# Design review: a nanobody against a DUF5626 protein

Target, a DUF5626 domain-containing protein from Lactobacillus crispatus: MKRTLILLTSAIMSVSSITLINEKSYPTEVIATTTWKKGMPKRLIGNWRHRPDTLEIRKNSVYVMPDNGAAVSKTKRIISRRIKRNQYQYKVFWREGGSYTGKITIKHTKKGMYAVFEGTSYKKMRN

Starting nanobody (VHH): DVQLQASGGGSVQAGGSLRLSCVASQNISRFNYMGWYRQVPGSQRERVALISEDKTDYAGSVEGRFTISRDNAKNSIYLQMNNLKPEDSAVYYCRAYGNPAYWGQGTQVTVSS

Structure prediction before any mutation:
């Protein structure tokens, strides 16, 4: 995983200076600072089940739904960050105003991978 | 953050009617679904009815007897329960689905023979 810290070339489409603090594969000397990123992390995307409910996570939405329910997104935007190796925080901003900050913890067990959200363990569903 | 307050439970003879209400502390238009669940001691909670902005859905055991409705202006949902039977006796819970999901406190419904 490589990030280019540099950048400033005068004509290139590679956008942007990045204000993020980069993480390197040599961790003993750099303390990573967590920075909010747009959308949900890829690791969390999918459907996670705890009958009769499903935790549905997409790039731009997070919903607890009844099984077989169809979500209509009410989300204006979402940002997320990793706060521990297996724990993420996200903040959703609603189209009608207001926000919610949630935490999701990943647990690996012999029975599968789980997302713990608001005290409930949701098992990753197979696609 | 969001509170759901359910009310309207009570005791009634079989064949009678009750109306449950659930008032949310915030605008319910932000939830994809709201609904009613019920639980008898020793059993898992079962879904009774769901409502979204466009659709309703009922458990087969209550279809035709129960009607869920929604009033966005009052941040409320309701369950009209007609022709009640002893097997409808349970604690009824209001549910709001979204991010996160919320439960209300239960309200007891008791239907005597």
């Amino acid at each position: 995983m490589k990030r280019t810290l540099i950048l400033l070339t005068s004509a290139i489409m590679s956008v942007s200076s990045i204000t993020l603090i980069n993480e390197k594969s040599y961790p003993t000397e750099v303390i990573a600072t967590t920075t909010w990123k747009k959308g949900m992390p890829k690791r969390l995307i999918g459907n996670w089940r705890h009958r009769p409910d499903t935790l549905e996570i997409r790039k731009n939405s997070v919903y607890v739904m009844p099984d077989n329910g169809a979500a209509v997104s009410k989300t204006k935007r979402i940002i997320s960050r990793r706060i521990k190796r297996n724990q993420y925080q996200y903040k959703v901003f609603w189209r009608e105003g207001g926000s919610y900050t949630g935490k999701i913890t990943i647990k690996h067990t012999k029975k599968g991978m789980y997302a713990v959200f608001e005290g409930t363990s949701y098992k990753k569903m197979r696609n | 953050d969001v509170q759901l307050q359910a009310s309207g439970g009570g005791s009634v003879q079989a064949g009678g009617s009750l109306r449950l209400s659930c008032v949310a502390s915030q605008n319910i238009s932000r939830f994809n679904y709201m609904g009613w669940y019920r639980q008898v001691p020793g059993s898992q909670r079962e879904r009774v009815a769901l409502i979204s902005e466009d659709k309703t859905d009922y458990a087969g055991s209550v279809e035709g007897r129960f009607t869920i409705s929604r009033d966005n202006a009052k941040n409320s949902i309701y369950l009209q329960m007609n022709n009640l039977k002893p097997e409808d006796s349970a604690v009824y819970y209001c549910r709001a689905y979204g991010n996160p999901a919320y439960w209300g406190q239960g309200t007891q419904v008791t239907v005597s023979s």

The site on the target includes strand residues Asp53, Val62 to Met65, Trp94, Tyr100 and Phe117, with loops contributing Pro66, Gly69 to Val72, Lys74, Glu96 and Glu118. The nanobody meets it through all three binding loops, CDR1 to CDR3.

None of these binders has been made or assayed, so every structure and outcome is a prediction. Numbering runs sequentially along each chain and follows no antibody scheme. All replacements are in the binder, and each variant is built on and compared with the parent, the best design up to that point.

## 1. Lysine in place of Ser29

For this CDR1 variant, binding probably improves. The backbone hydrogen bond to target Lys74 survives, while serine's hydrogen bond to target Glu96 gives way to packing. A long, positive side chain plausibly suits that acidic neighbour, even though binder Pro100 loses contact with target Glu118. This becomes the parent.

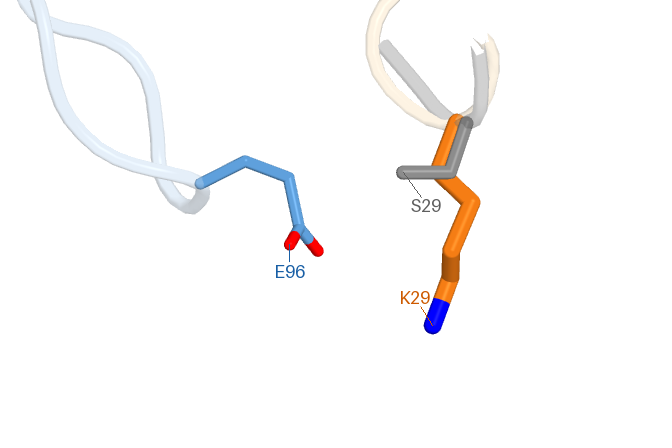
Lysine (orange) in place of Ser29 (gray), with target Glu96 (blue). Only one of the repeated predictions is pictured each time, with dashes for its possible hydrogen bonds; the description keeps to bonds found in a majority of the models.

## 2. Isoleucine in place of Arg30

With this CDR1 replacement, the binder is predicted to hold the target more tightly. Both residues pack against target Trp94, but a compact hydrophobic group may suit the aromatic ring better than a flexible, charged one. Binder Arg47 also gains a hydrogen bond to the backbone of target Asp67. Ile30 is carried forward.

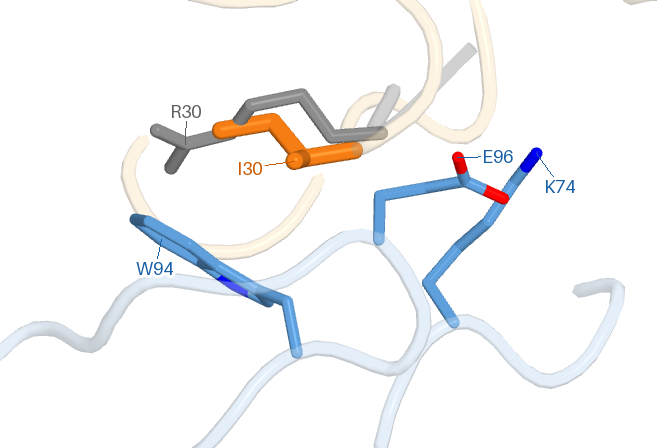
Isoleucine in place of Arg30, with target Lys74, Trp94 and Glu96.

## 3. Valine in place of Pro100

Prediction places this CDR3 variant far below the parent. Proline packs on target Trp94 and Tyr100; valine trades Trp94 for Phe117 and Glu118, and binder Asn32 loses target Met65. The present loop may depend on proline's rigidity, so proline stays.

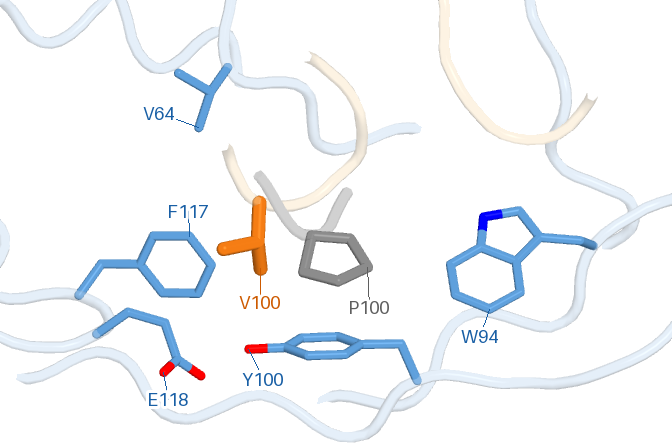
Valine in place of Pro100, with target Trp94, Tyr100, Phe117 and Glu118.

## 4. Alanine in place of Asn99

This CDR3 replacement leaves a much weaker predicted binder. Asn99 hydrogen-bonds to target Tyr90 and the Val62 backbone, and through its own backbone to target Trp94. Alanine keeps only the packing on Val62. In this parent, the polar network appears to anchor the loop, and the variant is dropped.

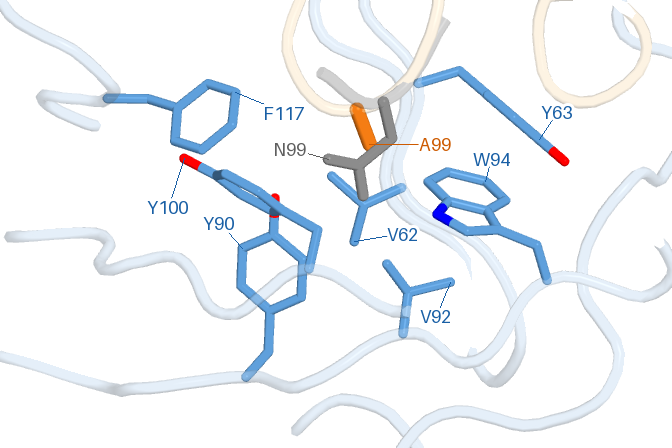
Alanine in place of Asn99, with target Val62, Tyr90 and Trp94.

## 5. Glutamine in place of Ile30, isoleucine in place of Tyr33, leucine in place of Ala101

Binding probably deteriorates sharply, and the binder cannot be placed reliably on the target. The replaced residues pack on target Trp94, the stretch around Pro66, and Val64, respectively. The blame cannot be divided among them, and the parent stands.

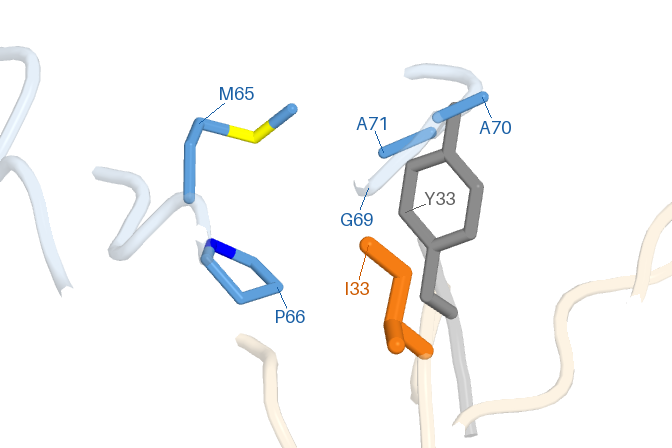
Isoleucine in place of Tyr33, with target Met65, Pro66, Gly69 and Ala70.

## 6. Arginine in place of Pro100

With arginine here, the binder is expected to bind more loosely. It forms a salt bridge with target Glu118 and packs on Phe117, but gives up target Trp94 and Tyr100. Binder Tyr97 and Asn99 also lose hydrogen bonds to target Asp53 and Val62, respectively. The charge pair apparently cannot offset the disturbance to its neighbours, so Pro100 remains.

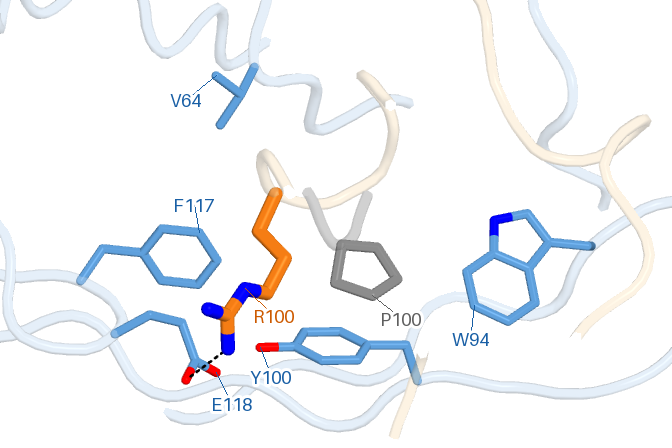
Arginine in place of Pro100, with target Trp94, Tyr100, Phe117 and Glu118.

## 7. Serine in place of Lys29 and Ile30, proline in place of Asn99

This variant falls far below the parent in predicted binding, with no dependable bound arrangement. It removes the lysine that now forms a salt bridge with target Glu96, the isoleucine on target Trp94, and asparagine's hydrogen-bonding groups. Any of these losses could contribute, and nothing is kept.

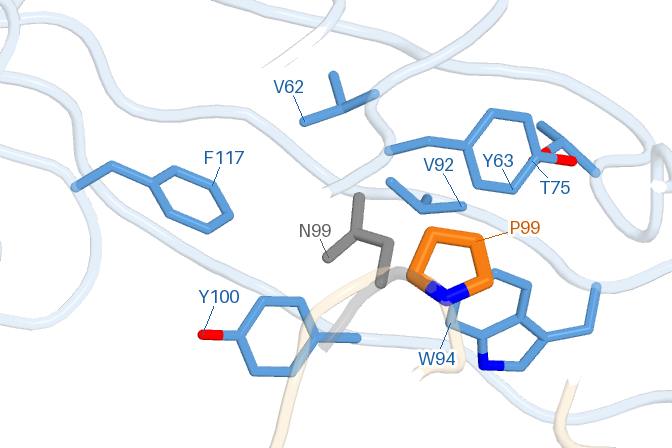
Proline in place of Asn99, with target Val62, Tyr63 and Trp94.

## 8. Threonine in place of Tyr33

This CDR1 replacement leaves the binder much weaker in prediction. Threonine retains the hydrogen bond to the backbone of target Ala70 but loses the packing on Met65, Pro66 and Gly69. Binder Asn32 and Tyr97 lose target Met65 too. The ring's broad surface seems to be what matters, and Tyr33 stays.

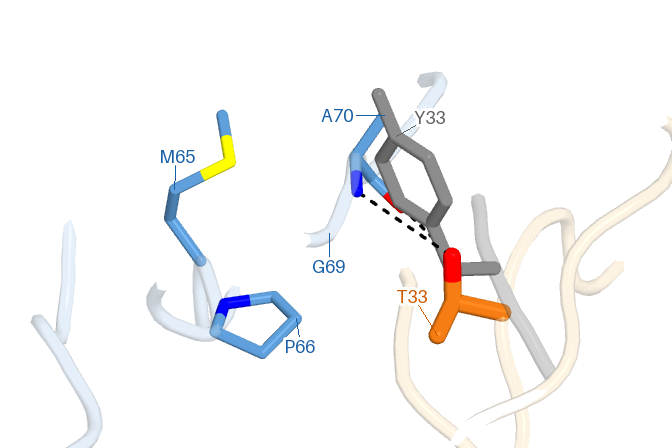
Threonine in place of Tyr33, with target Met65, Pro66, Gly69 and Ala70.

## 9. Tryptophan in place of Tyr97

For this CDR3 variant, binding probably deteriorates. Tryptophan preserves the hydrogen bond to target Asp53 and the packing on Val64, Met65 and Pro66, losing only the packing on Asp53. So small a difference does not clearly explain the result. The parent is unchanged.

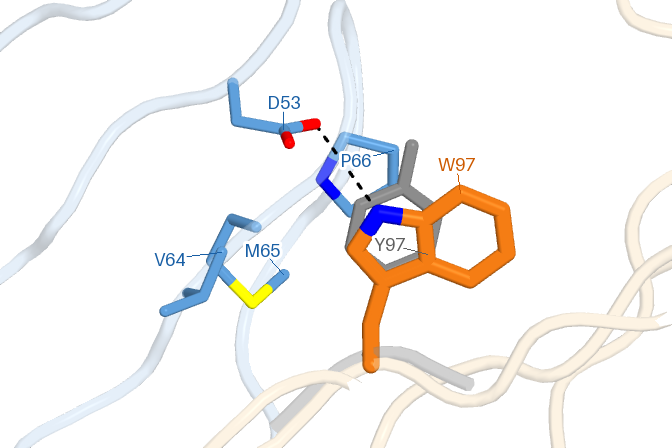
Tryptophan in place of Tyr97, with target Asp53, Val64, Met65 and Pro66.

## 10. Tyrosine in place of Asn27, tryptophan in place of Ile30, tyrosine in place of Arg95

The binder is expected to bind far more loosely, and its position becomes uncertain. Asn27 only grazes target Glu96, whereas Ile30 rests on target Trp94 and Arg95 pairs with target Asp53. Added bulk or the lost charge could be responsible. The variant is discarded.

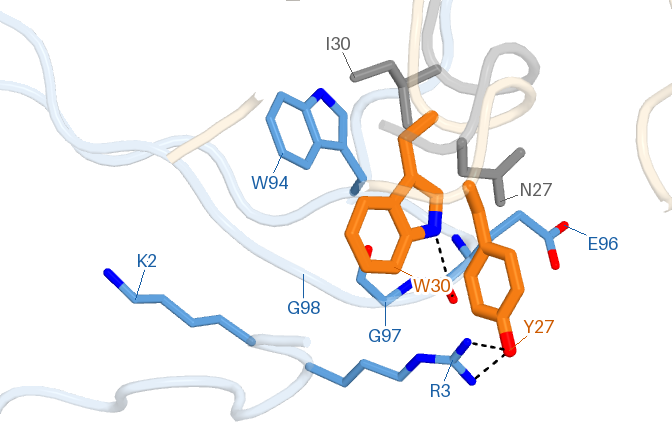
Tryptophan in place of Ile30 and tyrosine in place of Asn27, with target Trp94 and Glu96.

## 11. Methionine in place of Tyr97

Predicted binding puts methionine below the parent. It reaches only target Pro66, giving up Val64, Met65 and the hydrogen bond to Asp53. A flexible chain seems a poor substitute for tyrosine's flat ring and hydroxyl, so Tyr97 is retained.

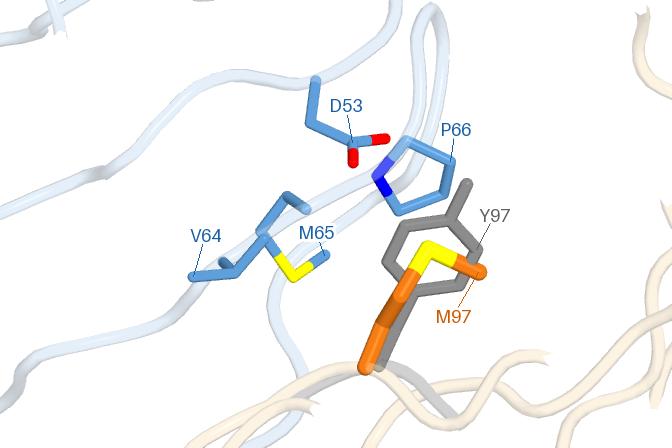
Methionine in place of Tyr97, with target Asp53, Val64, Met65 and Pro66.

## 12. Isoleucine in place of Asn99

Isoleucine makes for a far weaker predicted binder. It packs on target Val62, Val92 and Phe117 but forms none of asparagine's hydrogen bonds. In this loop, hydrophobic contact apparently cannot replace them, and the parent stands.

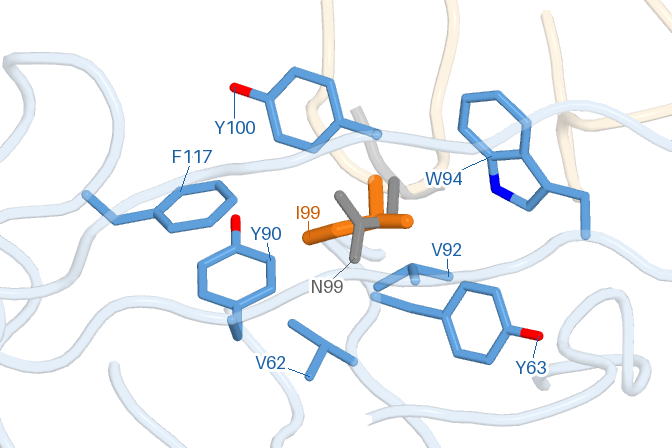
Isoleucine in place of Asn99, with target Val62, Tyr90, Val92 and Phe117.

## 13. Isoleucine in place of Glu53

For this CDR2 variant, binding probably weakens. Glutamate forms a salt bridge with target Lys74, while isoleucine finds no lasting partner. Binder Arg47 also loses its bond to target Asp67. The charge pair appears useful, and Glu53 stays.

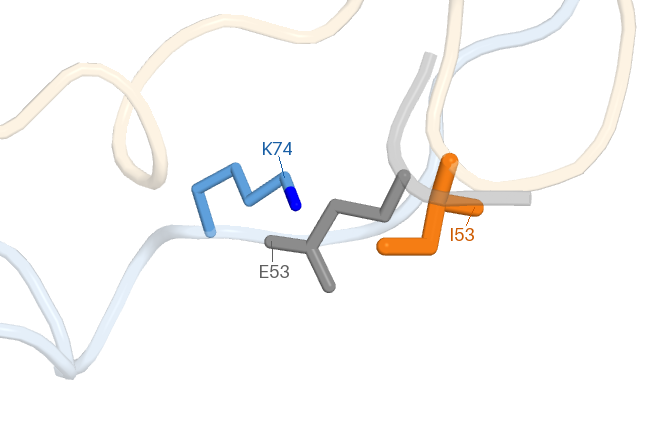
Isoleucine in place of Glu53, with target Lys74.

## 14. Leucine in place of Tyr33, aspartate in place of Glu53, phenylalanine in place of Tyr97

With these replacements, the binder is predicted to hold more loosely. Aspartate preserves the salt bridge to target Lys74. However, leucine loses target Met65 and Ala70, phenylalanine loses target Asp53 and Val64, and binder Leu50 leaves target Pro66. The individual costs are unresolved, and none of the changes is kept.

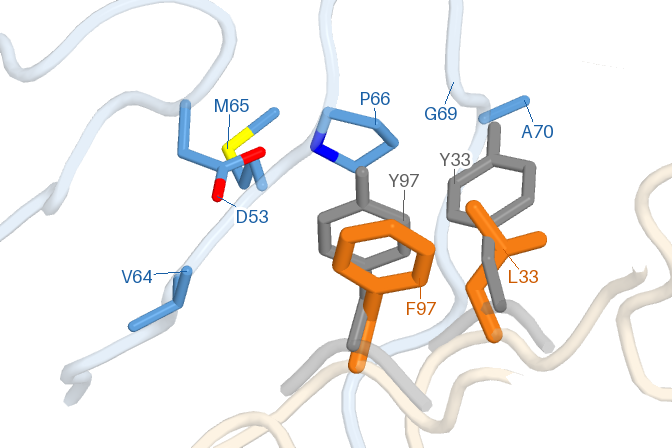
Leucine in place of Tyr33 and phenylalanine in place of Tyr97, with target Asp53, Val64, Met65 and Pro66.

## 15. Phenylalanine in place of Ala101

Prediction ranks this CDR3 variant far below the parent. Both side chains pack on target Val64, so the contacts offer no explanation, although the ring may crowd the loop. Ala101 remains.

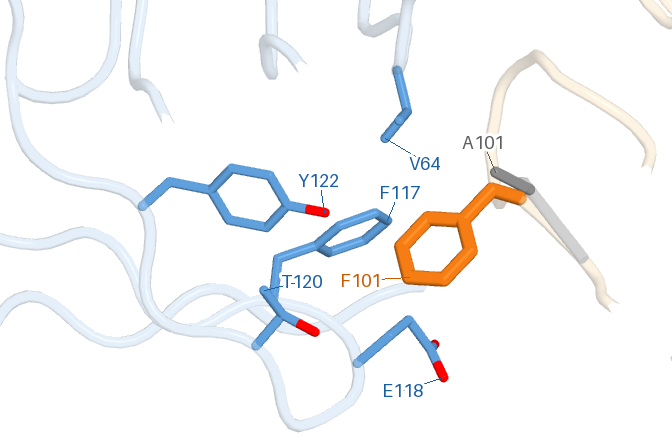
Phenylalanine in place of Ala101, with target Val64, Phe117 and Glu118.

## 16. Tryptophan in place of Ile30 and Gly98, phenylalanine in place of Asn99

These replacements leave a much weaker predicted binder. Phe99 packs widely among the target's aromatic residues but loses asparagine's hydrogen bonds. Trp98 forfeits the backbone pairing with target Val64, and Trp30 moves from target Trp94 to Lys74, which loses its bonds to binder Lys29 and Glu53. The combined bulk may disrupt the fit, and the variant is dropped.

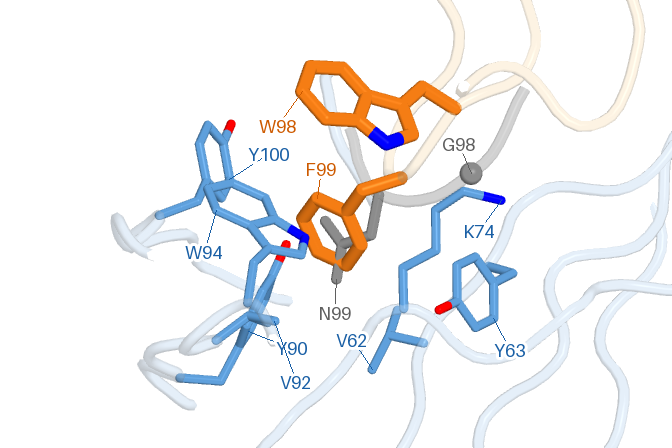
Phenylalanine in place of Asn99 and tryptophan in place of Gly98, with target Val62, Tyr63, Tyr90 and Trp94.

## 17. Lysine in place of Arg95, alanine in place of Asn99, arginine in place of Pro100

For this CDR3 variant, binding probably improves. Lys95 keeps the salt bridge to target Asp53, and Ala99 packs on target Trp94 and Tyr100. Arg100 pairs with target Glu118 while packing on Tyr100 and Phe117. The backbone of binder Ile30 gains a hydrogen bond to target Tyr63, although binder Tyr97 loses its bond to target Asp53.

Ala99 and Arg100 each lower predicted binding alone. Together, the small residue may let the loop settle around the arginine, but Lys95 is never tried separately, so the credit belongs to the set. All three pass into the new parent.

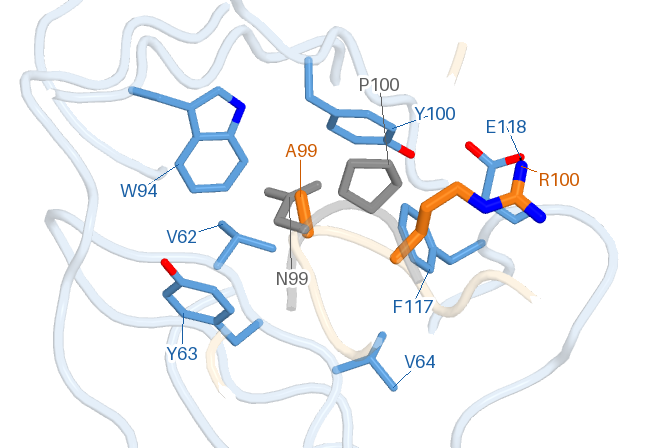
Alanine in place of Asn99 and arginine in place of Pro100, with target Trp94, Tyr100, Phe117 and Glu118.

## 18. Glycine in place of Asn32, arginine in place of Gly98, leucine in place of Ala101

The binder is expected to bind far more loosely, and it shifts on the target. Arg98 keeps the backbone bond to target Val64 and pairs with Glu96, while Leu101 packs on target Val64, Phe117 and Glu118. But Gly32 gives up asparagine's packing and its hydrogen bond to target Val72, and binder Lys29 and Ile30 lose target contacts. The CDR1 losses may outweigh the gains, and the parent stays.

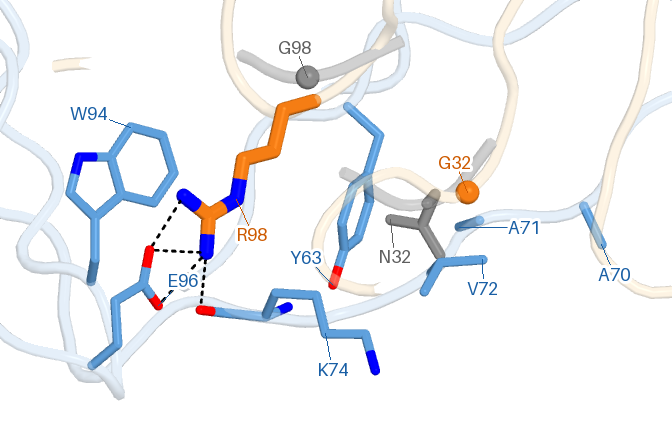
Arginine in place of Gly98 and glycine in place of Asn32, with target Tyr63, Val72, Trp94 and Glu96.

## 19. Tyrosine in place of Phe31

Predicted binding places this CDR1 variant about level with the parent. Either ring only brushes target Lys74, so the added hydroxyl probably has little to engage. Phe31 is kept.

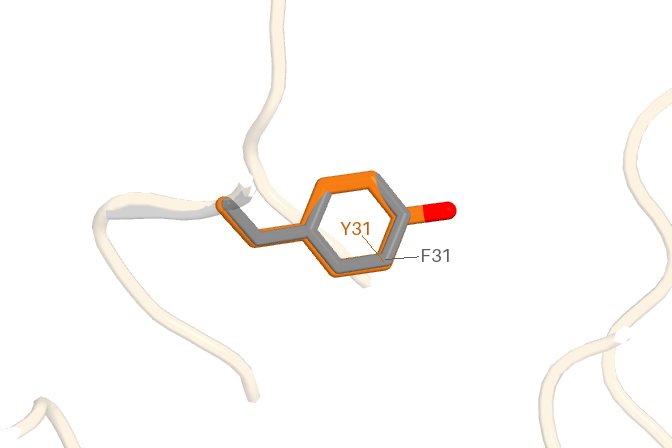
Tyrosine in place of Phe31, with no target residue close enough to draw.

## The resulting design and what the target favors

The best design is variant 17: DVQLQASGGGSVQAGGSLRLSCVASQNIKIFNYMGWYRQVPGSQRERVALISEDKTDYAGSVEGRFTISRDNAKNSIYLQMNNLKPEDSAVYYCKAYGARAYWGQGTQVTVSS

It differs from the start by Lys29, Ile30, Lys95, Ala99 and Arg100. Its predicted binding is far better, and its interface is modelled with confidence.

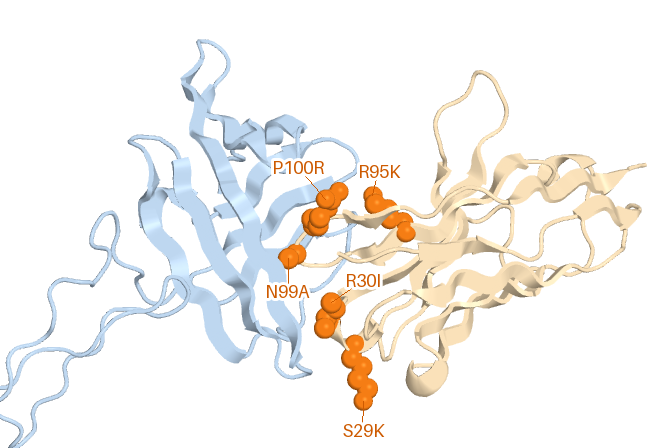
The final complex, with the target pale blue, the binder pale orange and the changed side chains as orange spheres.

The predictions favor a binder that covers target Val64 to Pro66 with tyrosines at positions 33 and 97 and sets a compact hydrophobe at 30 against target Trp94. Binder Asn32 and Gly98 supply hydrogen bonds to the backbone of target Val72 and Val64, though neither is varied alone. Complementary charges surround this core: lysine at 29 near target Glu96, an acid at 53 for target Lys74, and a base at 95 for target Asp53.

Binder positions 99 and 100 are best treated together. Asparagine with proline is one favored arrangement, and alanine with arginine, accompanied by Lys95, does better while pairing with target Glu118. The predictions argue against changing either position alone, shrinking Tyr33, replacing Tyr97, removing the charge at 53, putting a large ring at 101 or adding several aromatic residues at once.